# Substitutions in a nanobody modelled against a CENP-V/GFA domain protein

The target was a bacterial CENP-V/GFA domain-containing protein: MQNGSCLCGAVAFTIDGELSQPSACHCGQCRKQSGHVWSSTWTHQDHLSFTASDTLTWFRASDTARRGFCRSCGSFLFWQHNDEDTISISMGALSEPTGLTLSKHIFVADKGDYYDITDDLPQRAQ

The starting nanobody, numbered sequentially along its chain, was: QVQLVESGGGLVRTGGSLRLSCAASGSILDYAVVKWYRQAPGLQREWIATITISGKVNYASSVEGRFTGSRENEETVYLYLNNLEPEDTAVYYCEVTLLFNDRAYWGQGTQVTVSS

All structures and binding outcomes described here came from calculation, not experiment.

## 1. Ile53 to Val and Arg103 to Pro

Changing binder Ile53 to Val and Arg103 to Pro lowered predicted affinity relative to the starting design, which remained the baseline. Ile53 in CDR2 had rested against target Trp42, Glu84 and Thr86, while Arg103 in CDR3 formed a salt bridge with target Asp110. The variant could not be placed reliably, so any cost of reduced packing or lost charge was only an inference.

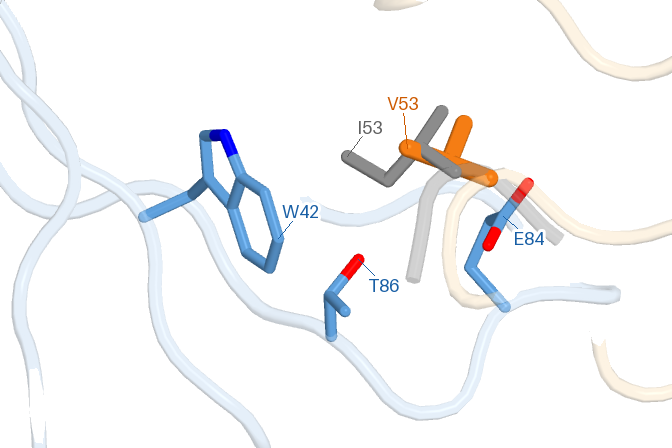
Ile53 to Val, with the old side chain gray, the new one orange and target Trp42, Glu84 and Thr86 blue. The close-ups each come from a single predicted structure, whose polar contacts are dashed; only those that persist from model to model count as bonds in the text.

## 2. Gly26 to Ala and Phe100 to Leu

The calculation disfavored Gly26 to Ala in CDR1 combined with Phe100 to Leu in CDR3. Gly26 had only grazed target Arg124, whereas Phe100 sat among target Cys25, Cys30, Trp38, Trp79, Ser88, Ile106 and Phe107. Leucine might have underfilled this largely nonpolar pocket, but no dependable complex emerged to show it.

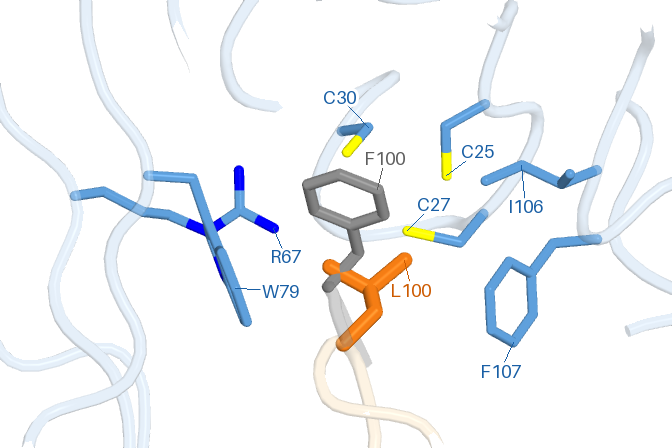
Phe100 to Leu among target Cys25, Cys30, Trp79, Ile106 and Phe107.

## 3. Ser54 to Tyr and Lys56 to Tyr

With Ser54 to Tyr and Lys56 to Tyr in CDR2, the modelled interface deteriorated. Both original residues had contacted target Asp85, Ser54 through a hydrogen bond. Two bulky rings and the loss of a positive charge may have suited this acidic loop poorly, although the variant's position was uncertain.

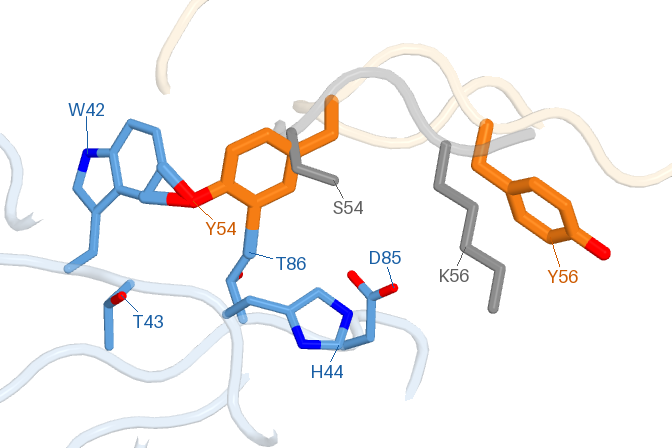
Ser54 to Tyr and Lys56 to Tyr near target Trp42, His44 and Asp85.

## 4. Thr52 to Gly and Asn101 to Pro

Predicted affinity was lower after Thr52 to Gly in CDR2 and Asn101 to Pro in CDR3. Thr52 had hydrogen-bonded to target Asp85, and Asn101 lay against target Cys27 and Phe107. Glycine removed a hydroxyl and proline restricted the backbone, but the new contacts could not be assigned with confidence.

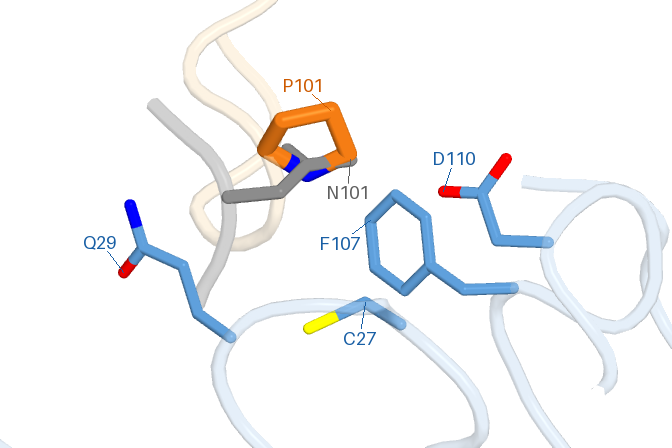
Asn101 to Pro near target Cys27, Gln29, Phe107 and Asp110.

## 5. Lys56 to Arg, Thr97 to Glu and Leu99 to Phe

Lys56 to Arg, together with Thr97 to Glu and Leu99 to Phe in CDR3, was disfavored by the calculation. The original residues had met target Asp85, His81 (only marginally) and Trp79, respectively. Without a trustworthy model of the complex the decline went unexplained, and the starting design was still the baseline.

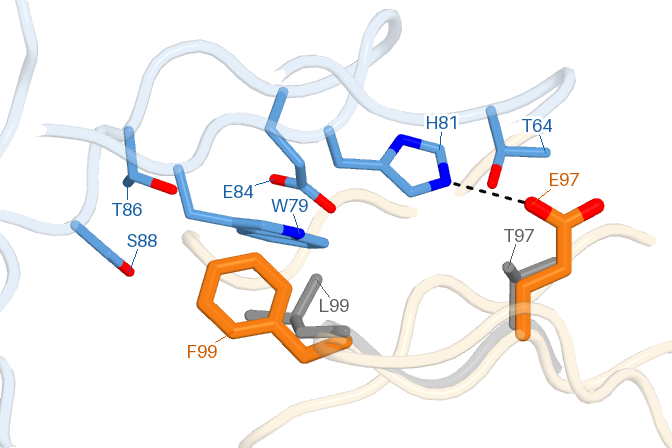
Leu99 to Phe and Thr97 to Glu near target Trp79, His81 and Glu84.

## 6. Val33 to Thr and Thr97 to Glu

Val33 to Thr in CDR1, paired with Thr97 to Glu, greatly improved the modelled interface and gave a new baseline. Thr33 kept valine's packing against target His81 and Glu84 and added a hydrogen bond to Glu84. The longer Glu97 hydrogen-bonded to target His81, despite lying near the like charge of target Asp83. These bonds may have helped, but neither substitution was tested alone.

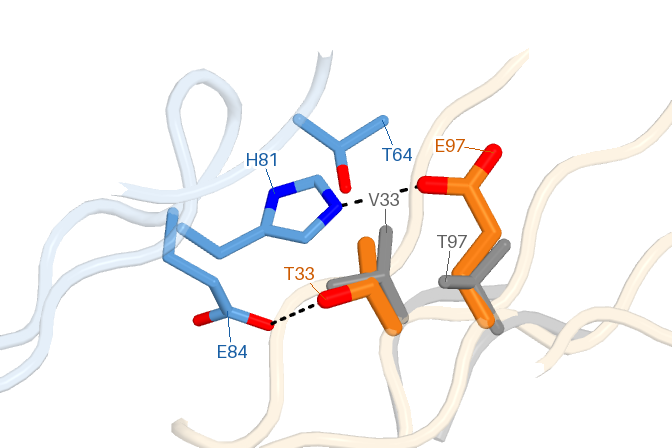
Val33 to Thr and Thr97 to Glu near target Thr64, His81 and Glu84.

## 7. Thr33 to Val, Glu97 to Ile and Asn101 to Ser

Predicted affinity was essentially unchanged by Thr33 to Val, Glu97 to Ile and Asn101 to Ser, so the baseline stood. Both hydrogen bonds from step 6 disappeared, while Ser101 preserved asparagine's packing. Binder Tyr31 in CDR1 traded target Ser23 for Lys104 and Phe107. The two bonds therefore seemed dispensable, or were offset by other changes.

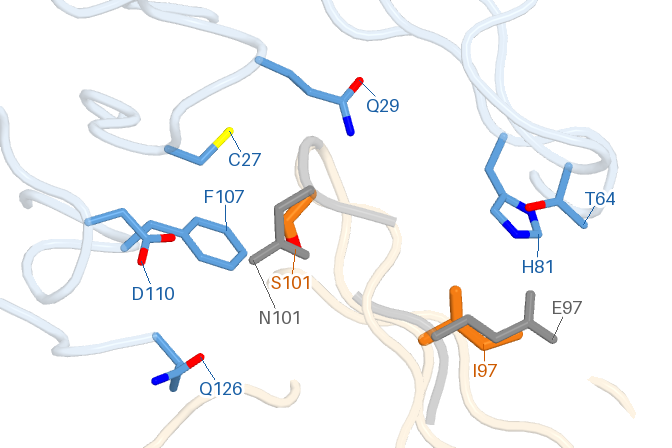
Asn101 to Ser and Glu97 to Ile near target Cys27, His81 and Phe107.

## 8. Tyr31 to Asn, Leu98 to Lys and Leu99 to Ser

The modelled interface deteriorated with Tyr31 to Asn, Leu98 to Lys and Leu99 to Ser. Tyr31 had engaged target Ser23 and Ile106, whereas asparagine merely brushed target Lys104. In CDR3, Lys98 and Ser99 still met target Phe107 and Trp79, respectively, but polar side chains were probably poorer partners for those rings.

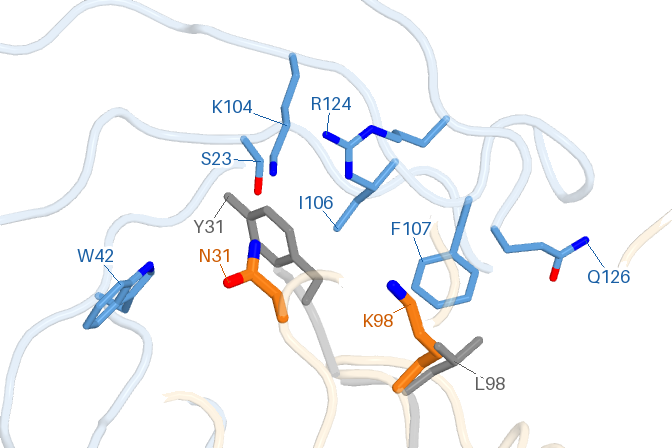
Tyr31 to Asn and Leu98 to Lys near target Ser23, Lys104, Ile106 and Phe107.

## 9. Ile28 to His, Lys35 to Tyr and Thr52 to Arg

Ile28 to His and Lys35 to Tyr in CDR1, with Thr52 to Arg, gave much lower predicted affinity. His28 bonded to target Arg124 and Arg52 formed a salt bridge with target Asp85, but Tyr35 replaced the salt bridge to target Asp83 with a hydrogen bond. Binder Ser27 and Tyr31 also lost their bonds to target Arg124 and Ser23. The losses, or arginine's bulk, apparently outweighed the gains.

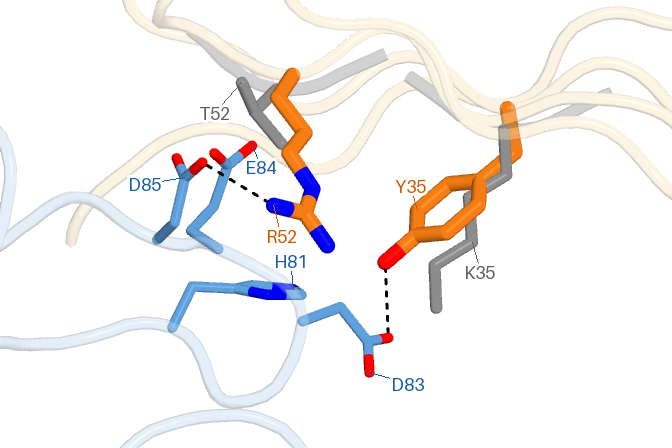
Thr52 to Arg and Lys35 to Tyr near target Asp83, Glu84 and Asp85.

## 10. Tyr31 to Gln and Thr52 to Asn

The calculation strongly disfavored Tyr31 to Gln with Thr52 to Asn. Gln31 retained target Ile106 and bonded to the backbone of target Gln126, but lost target Ser23. Asn52 kept the hydrogen bond to target Asp85 without threonine's packing there. Binder Ile53, Lys56 and Phe100 also shed contacts, suggesting a looser fit that hydrogen bonds did not rescue.

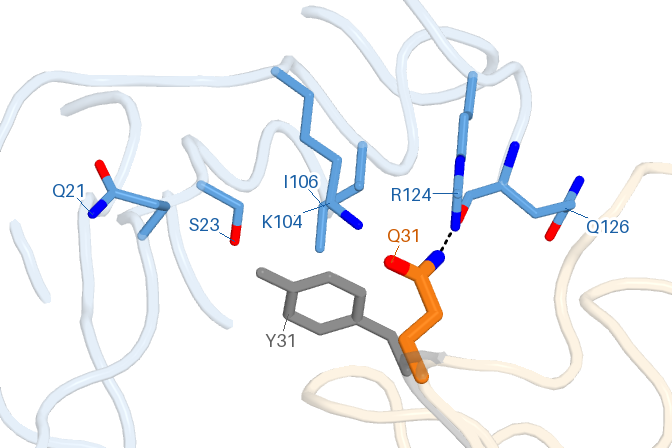
Tyr31 to Gln near target Ser23, Ile106 and Gln126.

## 11. Thr33 to Ile and Ile53 to Arg

Thr33 to Ile and Ile53 to Arg raised predicted affinity and were carried forward. Arg53 preserved isoleucine's packing and its backbone hydrogen bond to target Glu84, adding a salt bridge to that residue and hydrogen bonds to target Thr86 and Ser88. Ile33 kept its packing but gave up threonine's hydrogen bond. Arginine, with its nonpolar stem and charged tip, was thus the likelier contributor.

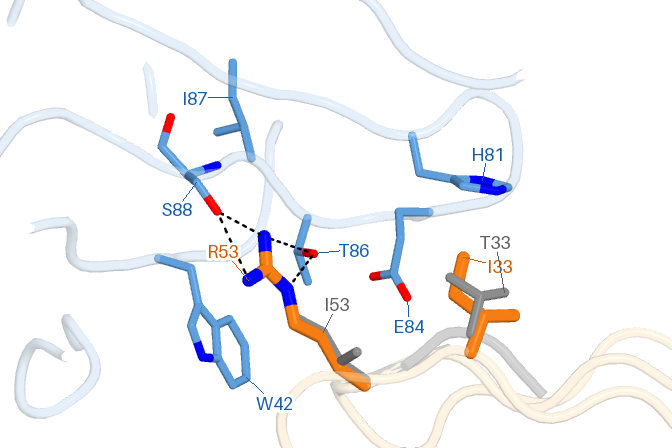
Ile53 to Arg and Thr33 to Ile near target Trp42, Glu84, Thr86 and Ser88.

## 12. Ile33 to Val, Leu98 to Ile and Leu99 to Met

The calculation favored Ile33 to Val, Leu98 to Ile and Leu99 to Met, and all three entered the baseline. Val33 and Ile98 kept their predecessors' partners, while flexible Met99 reached target Glu84 as well as Trp79. That reach may have helped, but binder Tyr31 and Phe100 lost contact with target Phe107, leaving the explanation incomplete.

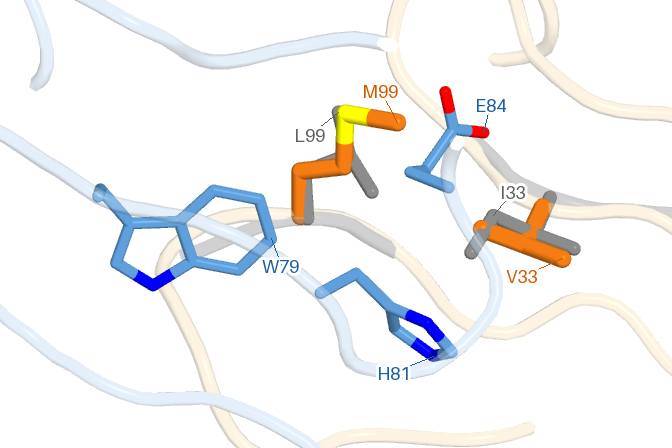
Ile33 to Val and Leu99 to Met near target Trp79, His81 and Glu84.

## 13. Tyr31 to Phe and Tyr105 to Phe

Predicted affinity fell with Tyr31 to Phe and, in CDR3, Tyr105 to Phe. Phe31 stayed against target Lys104 and Ile106 and gained Ser23, but lost Arg124 and the hydrogen bond to the Gln126 backbone. Binder position 105 lost its faint contact with Gln126, and Thr52 separated from target Asp85. The Tyr31 hydroxyl plausibly mattered in addition to its ring.

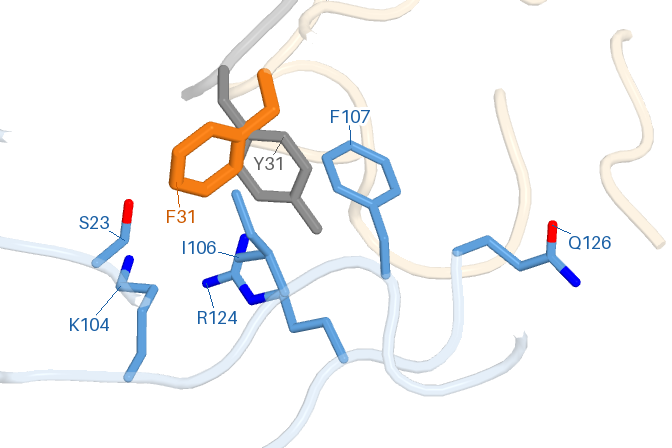
Tyr31 to Phe near target Lys104, Ile106, Arg124 and Gln126.

## 14. Thr52 to Gly and Asn101 to Pro

Repeated on the current baseline, Thr52 to Gly and Asn101 to Pro made the modelled interface deteriorate sharply. Gly52 lost target Asp85 and scarcely reached Glu84. Binder Ser54 also lost its bond to Asp85, although Lys56 gained a salt bridge there. Pro101 kept asparagine's partners, which pointed toward glycine as the cause without excluding backbone strain from proline.

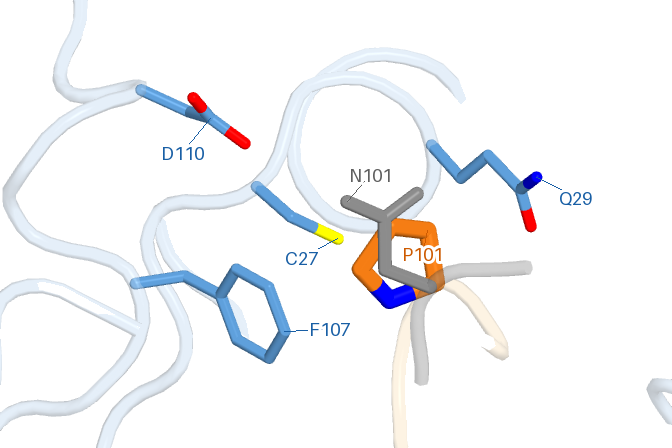
Asn101 to Pro beside target Cys27, Gln29, Phe107 and Asp110.

## 15. Arg53 to Ile, Met99 to Leu and Asn101 to Ser

Arg53 to Ile, Met99 to Leu and Asn101 to Ser were strongly disfavored by the calculation. Ile53 lacked arginine's salt bridge and side-chain hydrogen bonds, Leu99 no longer reached target Glu84, and Ser101 lost target Cys27. The decline was consistent with contributions from Arg53 and Met99, but did not separate the three substitutions.

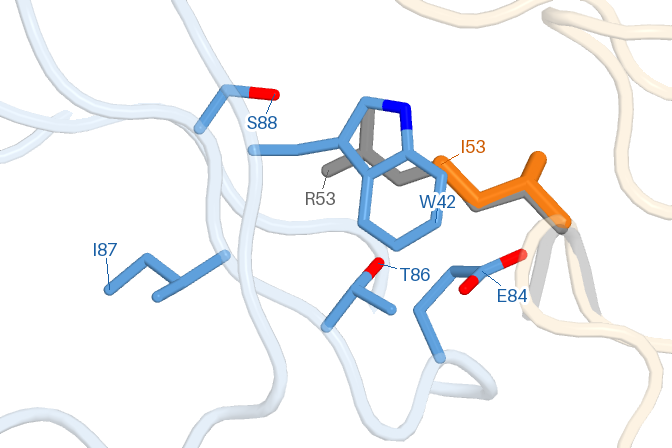
Arg53 to Ile near target Trp42, Glu84, Thr86 and Ser88.

## Final design and target preferences

The best design came from step 12. It differed from the start at Arg53, Glu97, Ile98 and Met99, and had a confidently modelled interface and much higher predicted affinity.

Its sequence was: QVQLVESGGGLVRTGGSLRLSCAASGSILDYAVVKWYRQAPGLQREWIATITRSGKVNYASSVEGRFTGSRENEETVYLYLNNLEPEDTAVYYCEVEIMFNDRAYWGQGTQVTVSS

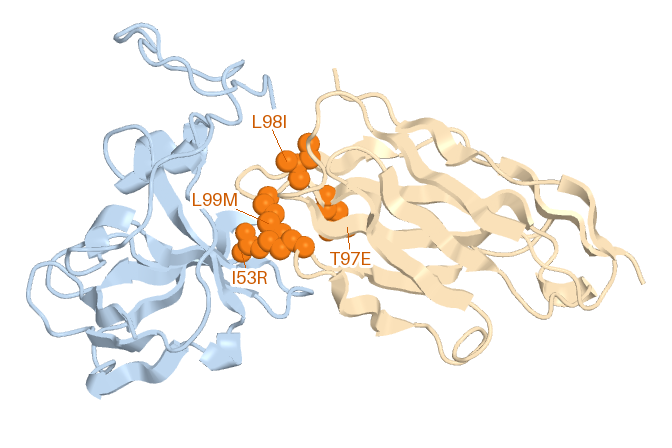
The final complex, with the target pale blue, the binder pale orange and side chains that differ from the start as orange spheres.

Against the target's acidic Asp83, Glu84 and Asp85 loop, the predictions favored positive charge at binder Lys35 and Arg53, and small hydroxyl-bearing residues at Thr52 and Ser54. The target's nonpolar surface around Trp79, Ile106 and Phe107 was best matched by aromatic Phe100 and hydrophobic Ile98 and Met99. Binder Tyr31 supplied both a ring and a hydroxyl, while Asp30 and Arg103 paired with target Lys104 and Asp110. Binder position 33 accepted valine, threonine or isoleucine, and Glu97 bonded to target His81 but appeared replaceable.

The predictions disfavored designs that replaced Tyr31 or Thr52, shrank Phe100, made positions 98 and 99 polar, put tyrosines against the acidic loop or introduced proline into CDR3. Because every step combined substitutions, these preferences for individual positions remained inferences.